Biochemist: Our target is the small ribosomal protein S24e from a DPANN-group archaeon, and the chain we have is MTHKKGDKVFILSEDLSLEIIVSGIHNIGDRKEVELRVKTGEGDKERIETYALNYFGAEARITENVLVGLYTSPSGVDYHVGSNGVSLTYTAPRKYLILREKLYDKIMLERKLSHEKNL
The binder is a 68-residue miniprotein, a short N-terminal loop followed by two helices, and it starts as MYYENDPLARLLRLLRGARIHRRYARREIRRSGGDPAVIRRFAAEARGIAAQLRDALRAYREDLRRRQ

Predicted starting complex, target first:
């Protein structure tokens, strides 16, 4: 999945809701160094953790079941991503939804409207 | 989308990353004239990659047992 700085990715299951922000993309020589901010909870119980992906094939374990990693092409160069972008890989159980912000917002709106109609 | 739920695919990706890292580290250490800080940085990264490879191998072996 390709991203630019500021992009948000949401990971959802029945028991888990994560917001991942690509908070930094830096080009150091021939490689990218990426900062991630991961938000869990809401309001006063919101927690934010930061992760660095700063070498070829680097991974961050976000939860027991969720890994985020740098995509490394066979040549070490991702020609489809400019200097302002990065490709990430997501390792998670099939039951998890991995959503870009626009699709997440649509799904959350649909769930809210469905709940209100059932009452 | 680079969504991986196949332990073998993850292991092969990490092995590729390790190979590229070794080549890059060797080049950058040479360019630095053997700067101890540069060597320490790449050594720490190599230890991180080794830990990821051990975890990936464990996950792959577990998957093989489940497919029996």
């Amino acid at each position: 999945m390709t991203h630019k700085k500021g992009d948000k990715v949401f990971i959802l299951s029945e028991d888990l809701s994560l917001e991942i922000i690509v908070s930094g993309i830096h080009n150091i020589g021939d490689r990218k160094e990426v900062e991630l901010r991961v938000k869990t909870g809401e309001g006063d119980k919101e927690r934010i953790e930061t992760y660095a992906l700063n070498y070829f094939g680097a991974e961050a374990r976000i939860t027991e079941n969720v890994l985020v990693g740098l995509y490394t092409s066979p040549s070490g160069v991702d020609y489809h991503v400019g200097s302002n972008g990065v490709s990430l890989t997501y390792t998670a159980p099939r039951k998890y939804l991995i959503l870009r912000e626009k699709l997440y917002d649509k799904i959350m709106l649909e769930r809210k409207l469905s709940h209100e109609k059932n009452l | 989308m680079y969504y991986e739920n196949d332990p073998l695919a993850r292991l092969l990706r990490l092995l590729r990353g390790a190979r590229i890292h070794r080549r890059y580290a060797r080049r950058e250490i040479r360019r630095s004239g053997g700067d101890p800080a540069v060597i320490r940085r790449f050594a720490a990264e190599a230890r991180g990659i080794a830990a990821q490879l051990r975890d990936a191998l464990r996950a792959y072996r577990e998957d093989l047992r489940r497919r029996q």
Which part of the target does it sit on?

Structural biologist: It covers a mixed surface. Target strands supply Arg31, Glu33, Glu59, Arg61, Leu67 and the stretch from Leu88 to Thr91, and target loops add Tyr55, Phe56 and the segment from Tyr71 to Val77. The binder's loop runs beside target Tyr90, helix 1 faces Glu59, Phe56 and Pro74, and helix 2 faces Arg31, Tyr55 and Arg61. All the structures here, and every effect on binding, come from a prediction model; none was measured at the bench.

Biochemist: Take helix 1 first. One mutant combines R10Y and R16H. How does it compare with the starting design?

Structural biologist: It ranks far lower, so the start remains the best design so far. Arg10 forms a salt bridge with target Glu59, and Arg16 hydrogen-bonds to the backbone of target Thr72 while resting on Ser73 and Pro74. With both edits, the model no longer settles on a placement for the binder. Losing the positive charge opposite Glu59 may contribute, but the pair can't be separated.

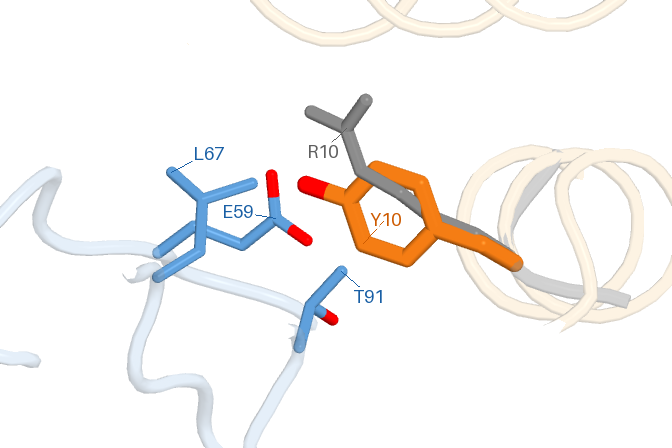
Close-up of R10Y laid onto the earlier design's pose, with the old side chain gray, the new one orange, and target residues Glu59, Leu67 and Thr91 blue. The close-ups each come from a single predicted structure, whose polar contacts are dashed; the text counts only contacts that most of the models share.

Biochemist: Next, E4D in the N-terminal loop together with A44R on helix 2.

Structural biologist: This mutant is expected to help, and it becomes the best design so far. Glu4 pairs backbone to backbone with target Tyr90; Asp4 keeps that pairing, and its backbone also bonds to Thr91. Neither Ala44 nor Arg44 holds a steady contact here. Elsewhere, binder Ile20 gains target Thr72 and His21 gains Phe56. The new contacts point more towards position 4 than 44, but they don't prove which edit matters.

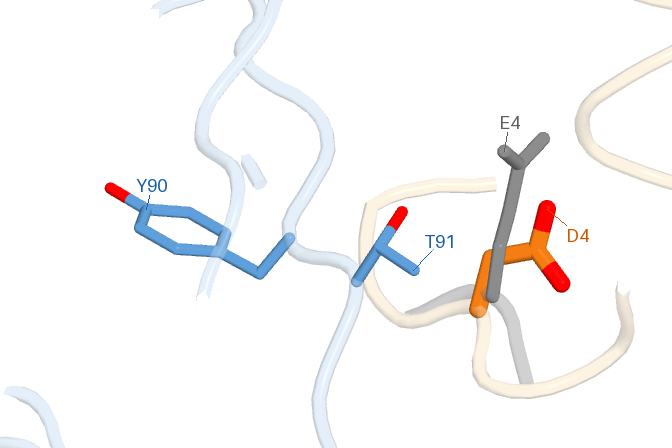
Close-up of E4D beside target residues Tyr90 and Thr91.

Biochemist: Now two neighbors on helix 2, Q52D and D55E.

Structural biologist: Together they rank lower, and the best design so far stands. Gln52 hydrogen-bonds to target Tyr55 and to the backbone of Gly57 and Glu59; Asp52 keeps only the Tyr55 bond. Glu55 retains Asp55's salt bridge with target Arg61, as its unchanged charge would suggest. Binder His21 also loses Phe56. The thinner set of contacts fits the drop, but doesn't say which edit causes it.

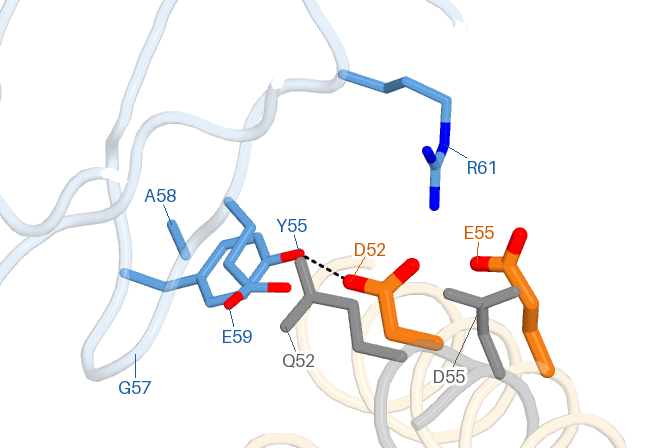
Close-up of Q52D and D55E with target residues Tyr55, Gly57, Ala58, Glu59 and Arg61.

Biochemist: What about H21L on helix 1 with Q52I on helix 2?

Structural biologist: That mutant is predicted to destabilize the complex strongly, and it isn't kept. His21 sits against target Phe56, while Gln52 makes the hydrogen bonds just described. After the edits, neither position has a reliable placement. Isoleucine's side chain can't hydrogen-bond, which is a likely part of the problem, though H21L could share the blame.

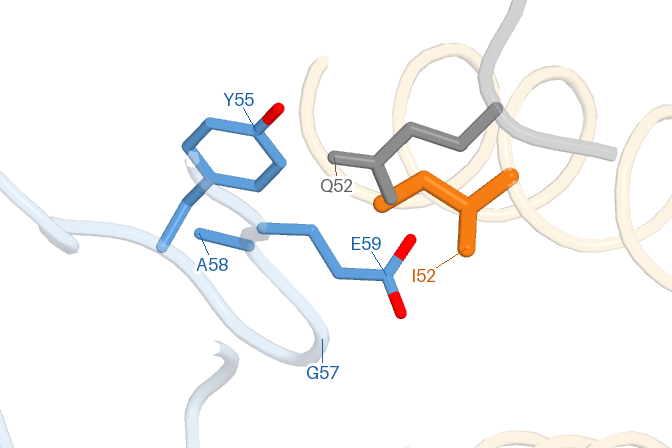
Close-up of Q52I with target residues Tyr55, Gly57, Ala58 and Glu59.

Biochemist: Then N5P in the loop and G17N on helix 1.

Structural biologist: This one ranks far higher and becomes the best design so far. Asn5 leans on target Arg94, whereas Pro5 rests on Ala92 and Pro93. Gly17 makes only slight contact with target Phe56 and Thr72; Asn17 sits firmly against both and hydrogen-bonds to Thr72. Binder Met1 gains backbone pairing with Leu88 and Tyr90, and Tyr3 with Tyr90. There are costs: Leu14 loses Glu59, and Arg16 loses Thr72 and Pro74. Asparagine offers a polar side chain that glycine lacks, which plausibly helps, but the gain belongs to the pair.

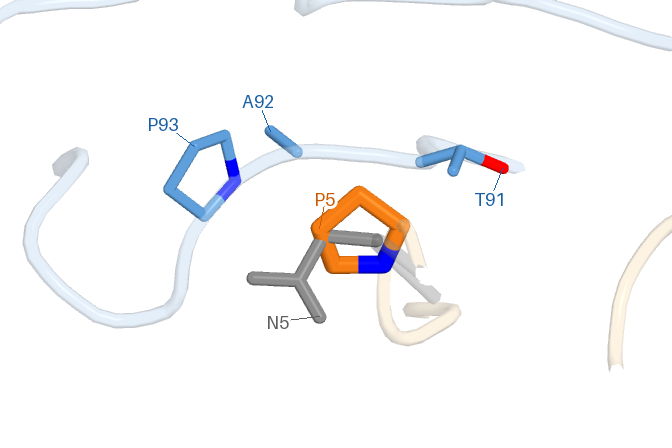
Close-up of N5P, with the old binder laid onto the new pose, near target residues Thr91, Ala92 and Pro93.

Biochemist: On that design, try Y2W in the loop with R10Q on helix 1.

Structural biologist: It is expected to hurt badly, so it's dropped. Tyr2 hydrogen-bonds to the backbone of target Ala92, Pro93 and Arg94; Trp2 keeps only the Ala92 bond. Gln10 still hydrogen-bonds to Glu59 and touches Leu67, but being uncharged it can't form Arg10's salt bridge. Two other salt bridges vanish as well, from binder Asp4 to target Arg94 and from binder Asp55 to target Arg61. The losses are spread too widely to pin on one edit.

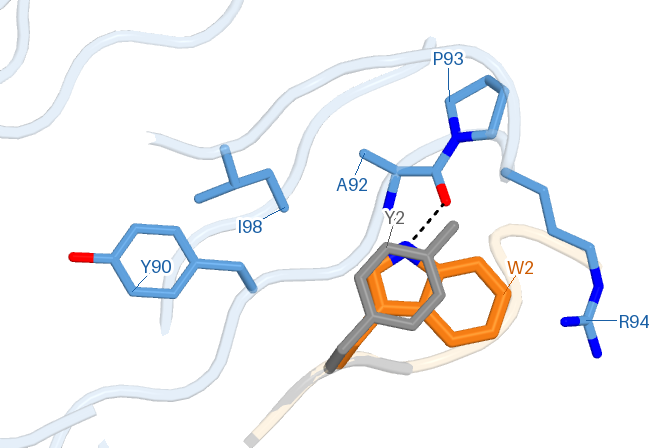
Close-up of Y2W with target residues Tyr90, Ala92, Pro93, Arg94 and Ile98.

Biochemist: A single edit now: L14K, on the helix 1 face near target Glu59.

Structural biologist: The mutant ranks far lower, and here the edit stands alone. Leu14 only grazes Glu59, and with Lys14 the binder has no dependable placement. A positive charge near Glu59 might look attractive, so the contacts don't explain the result. One inference is that this spot favors a greasy side chain over a charged one.

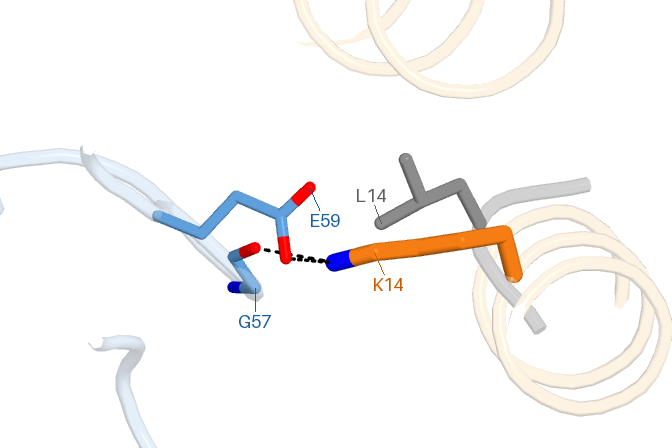
Close-up of L14K with target residues Gly57 and Glu59.

Biochemist: How does M1L, at the start of the loop, fare alongside I20S on helix 1?

Structural biologist: Poorly: the pair is predicted to be strongly destabilizing, and the best design so far is unchanged. Met1 lies on target Tyr71 and Thr89 and pairs through its backbone with Leu88 and Tyr90. Ile20 lies against Phe56 and Pro74. Both placements become unreliable. Serine is small and polar, a weak match for Phe56 and Pro74, but M1L hasn't been tested separately.

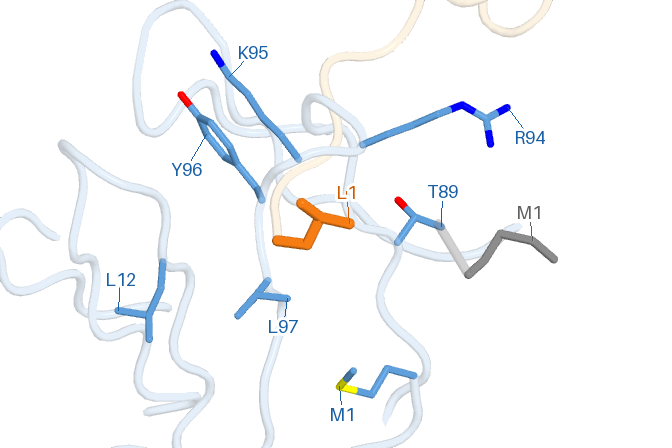
Close-up of M1L laid onto the earlier design's pose, with target residues Met1, Leu12, Thr89, Arg94, Lys95, Tyr96 and Leu97.

Biochemist: Back in the loop, combine Y3F and P5R.

Structural biologist: That ranks far lower and is set aside. The whole pose shifts. Tyr3 touches target Thr89 and Thr91 and pairs with the backbone of Tyr90 and Ala92; Phe3 moves onto Tyr90 and Ile98. Arg5 does gain hydrogen bonds to the backbone of Pro93 and Tyr96, but it also lies against Arg94, where like charges may repel. Binder Met1 loses its backbone pairing, and Asp4 its salt bridge with Arg94. New contacts alone evidently don't guarantee a better rank.

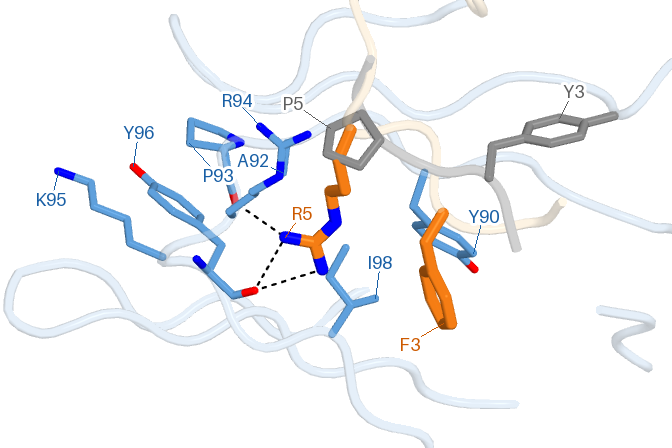
Close-up of P5R and Y3F, with the old binder laid onto the new pose, near target residues Tyr90, Ala92, Pro93, Arg94, Lys95, Tyr96 and Ile98.

Biochemist: And Y24K on helix 1 with E45Y on helix 2, both near target Arg31?

Structural biologist: The mutant is expected to hurt, by a wide margin, and isn't carried forward. Tyr24 hydrogen-bonds to target Asp30 and rests on Arg31, Gly76 and Val77. Glu45 forms a salt bridge with Arg31 and touches Tyr55. With the edits, the model can't place either side chain dependably. The pair swaps a negative charge for a neutral side chain and adds a positive one near Arg31, which probably suits that arginine badly.

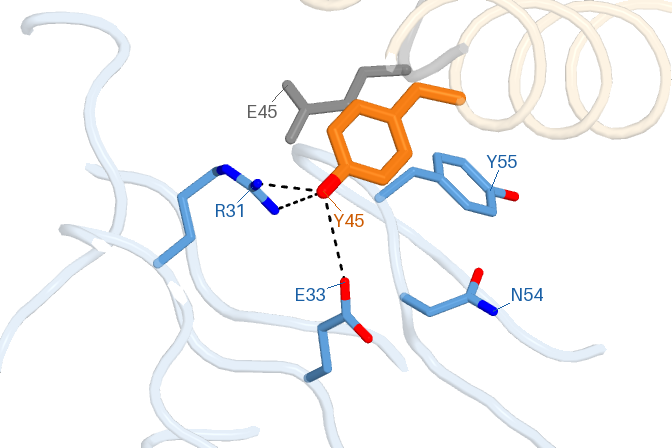
Close-up of E45Y with target residues Arg31, Glu33, Asn54 and Tyr55.

Biochemist: Position 20 again, this time alone: I20N.

Structural biologist: It ranks far lower, and the best design so far holds its place. Ile20 sits on target Phe56 and Pro74. Asn20 loses Phe56 and only lightly meets Ser73, Pro74 and Gly76, while binder Asn17 loses its packing on Thr72. Because this edit is isolated, the inference is firmer: a polar side chain is a poor substitute for a greasy one against Phe56.

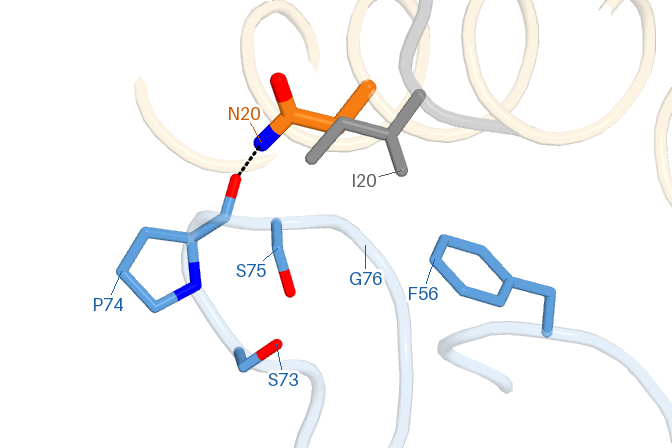
Close-up of I20N with target residues Phe56, Ser73, Pro74, Ser75 and Gly76.

Biochemist: Position 52 alone, then, with Q52R.

Structural biologist: Q52R is predicted to destabilize the complex strongly. In the current best, Gln52 touches target Tyr55 and Glu59 and hydrogen-bonds to the backbone of Gly57. Arg52 leaves the binder without a trustworthy placement. Its charge could in principle suit Glu59, so the contacts give no clear reason; arginine's greater bulk is one possibility.

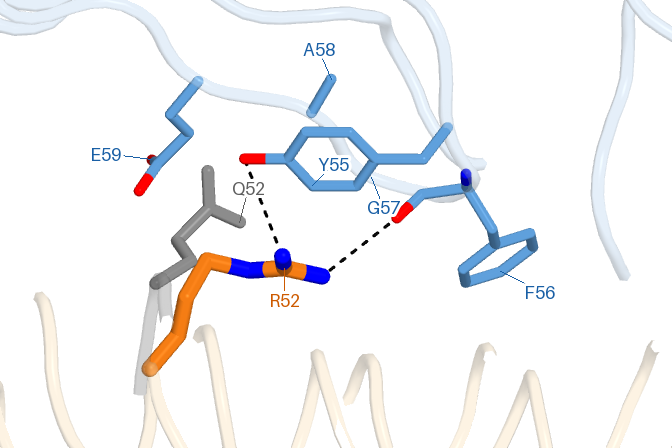
Close-up of Q52R with target residues Tyr55, Phe56, Gly57, Ala58 and Glu59.

Biochemist: Y3F came paired with P5R before. What does it do by itself?

Structural biologist: It still ranks far lower, so Tyr3 stays. Yet Phe3 keeps every contact Tyr3 has: target Thr89 and Thr91, plus the backbone pairing with Tyr90 and Ala92. The only listed loss is binder Asn17's packing on Thr72. Phenylalanine lacks tyrosine's hydroxyl, but no contact shows what that group contributes, so the size of the drop remains unexplained. It does mean that the earlier pair's failure needn't be P5R's doing.

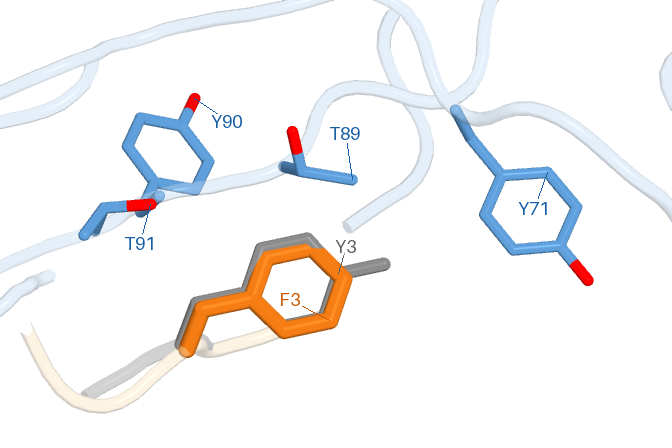
Close-up of Y3F with target residues Tyr71, Thr89, Tyr90 and Thr91.

Biochemist: Now P5I in the loop with E45V on helix 2.

Structural biologist: This mutant is expected to hurt severely and is left behind. Pro5 rests on target Ala92 and Pro93, and Glu45 holds its salt bridge with Arg31. Neither new side chain is placed reliably. Valine, like the tyrosine tried at 45, can't supply the negative charge facing Arg31, a plausible cause, but P5I may matter too.

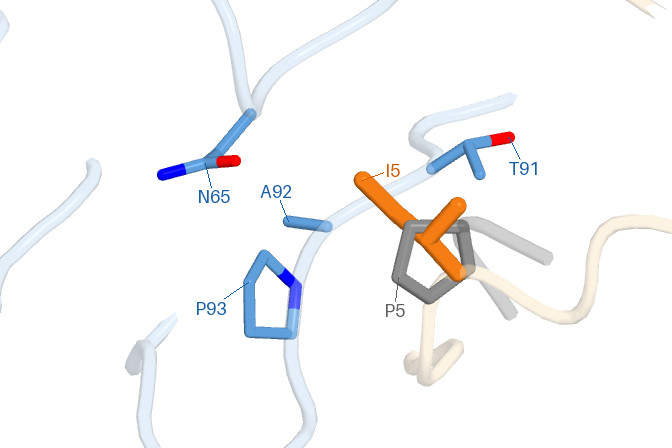
Close-up of P5I with target residues Asn65, Thr91, Ala92 and Pro93.

Biochemist: On helix 1, R10K and N17D look like mild changes. Are they?

Structural biologist: Not according to the model, which ranks the pair far lower. Arg10 bridges to target Glu59 and touches Leu67; Asn17 rests on Phe56 and Thr72 and hydrogen-bonds to Thr72. Both placements are lost. Lysine keeps the positive charge, so loss of charge at 10 can't be the reason here. Aspartate does put a new negative charge at 17, which may be unwelcome, but the contacts don't settle it.

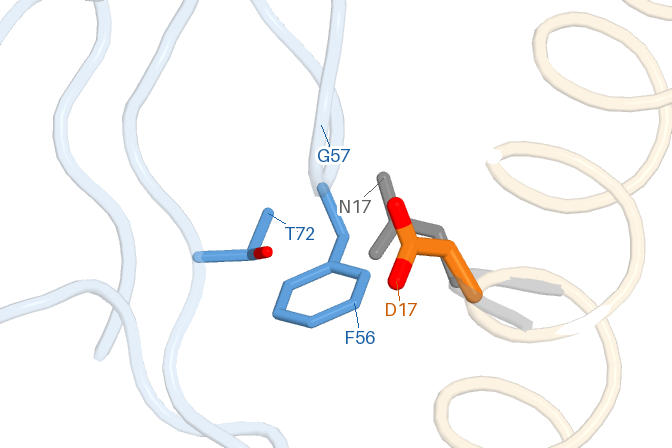
Close-up of N17D laid onto the earlier design's pose, with target residues Phe56, Gly57 and Thr72.

Biochemist: Q52D appeared earlier beside D55E. What happens when it's made alone on the current best?

Structural biologist: Now it is predicted to stabilize the complex, and it becomes the best design so far. Asp52 still packs on target Tyr55, adds a hydrogen bond to it, and bonds to the backbone of Glu59, giving up Gly57. A small, polar, hydrogen-bonding side chain seems to suit this spot. The earlier drop may reflect D55E or the older background, which lacked N5P and G17N; the predictions don't tell us which.

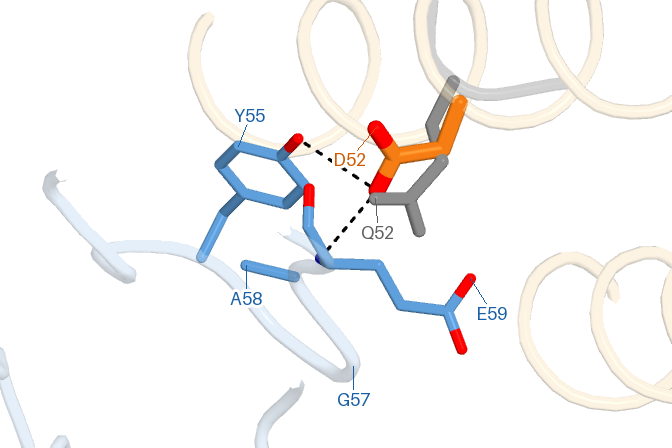
Close-up of Q52D with target residues Tyr55, Gly57, Ala58 and Glu59.

Biochemist: With Asp52 in place, consider R10N on helix 1 and D55Y on helix 2.

Structural biologist: They rank far lower together, and the design carrying Asp52 is retained. Arg10 has its salt bridge with target Glu59, and Asp55 has one with target Arg61. The model finds no dependable position for either replacement. Each edit removes a charge that faces its opposite, which probably matters, though the two aren't separated.

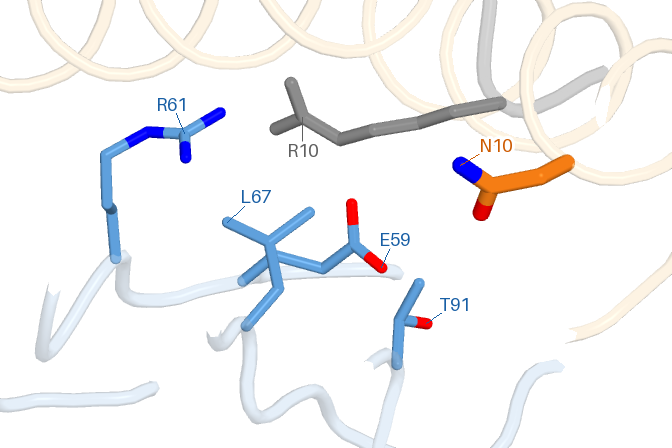
Close-up of R10N with target residues Glu59, Arg61, Leu67 and Thr91.

Biochemist: So which design finishes on top, and what separates it from the start?

Structural biologist: The Q52D mutant does. It carries E4D, N5P, G17N, A44R and Q52D, and ranks far above the start, though whether it really binds is unknown. Its sequence is MYYDPDPLARLLRLLRNARIHRRYARREIRRSGGDPAVIRRFAREARGIAADLRDALRAYREDLRRRQ
In its final predicted pose, Arg44 also finds a role, with a salt bridge to target Glu33 and a hydrogen bond to the backbone of Asn54.

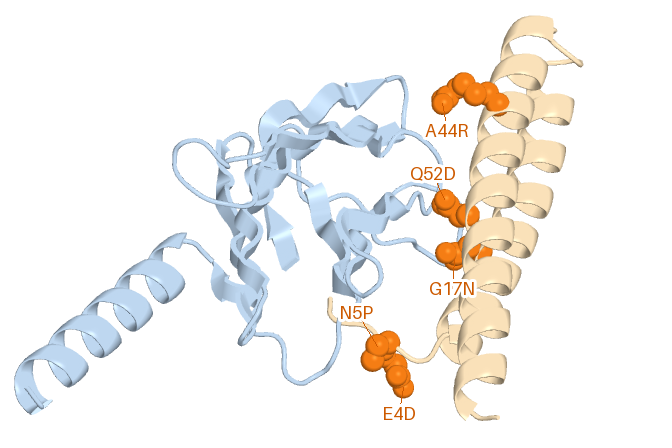
The whole final complex, target pale blue and binder pale orange, with the side chains that differ from the start shown as orange spheres.

Biochemist: What, then, does this target want from a binder?

Structural biologist: The predictions favor a loop that pairs with the target strand around Tyr90, with Tyr at 3 and, less certainly, Pro at 5 against Ala92 and Pro93. Tyr3 should stay even though its contacts don't say why. On helix 1, position 20 needs a greasy side chain against Phe56 and Pro74, and position 14 should not become lysine. Asn at 17 looks useful beside Thr72, but it arrived with Pro5.

Charges should face their opposites: Arg10 towards Glu59, Glu45 towards Arg31, Asp55 towards Arg61. Every replacement at 10 and 45 ranks far lower, including lysine at 10, but always with a partner edit, so that advice is strong without being proven. At 52, the predictions favor a compact side chain that can hydrogen-bond near Tyr55 and Glu59: aspartate over glutamine in the later background, and not arginine. Isoleucine also looks unwise there, though it was tried only with H21L. Above all, avoid polar side chains against Phe56, and avoid giving up charges that already have a partner.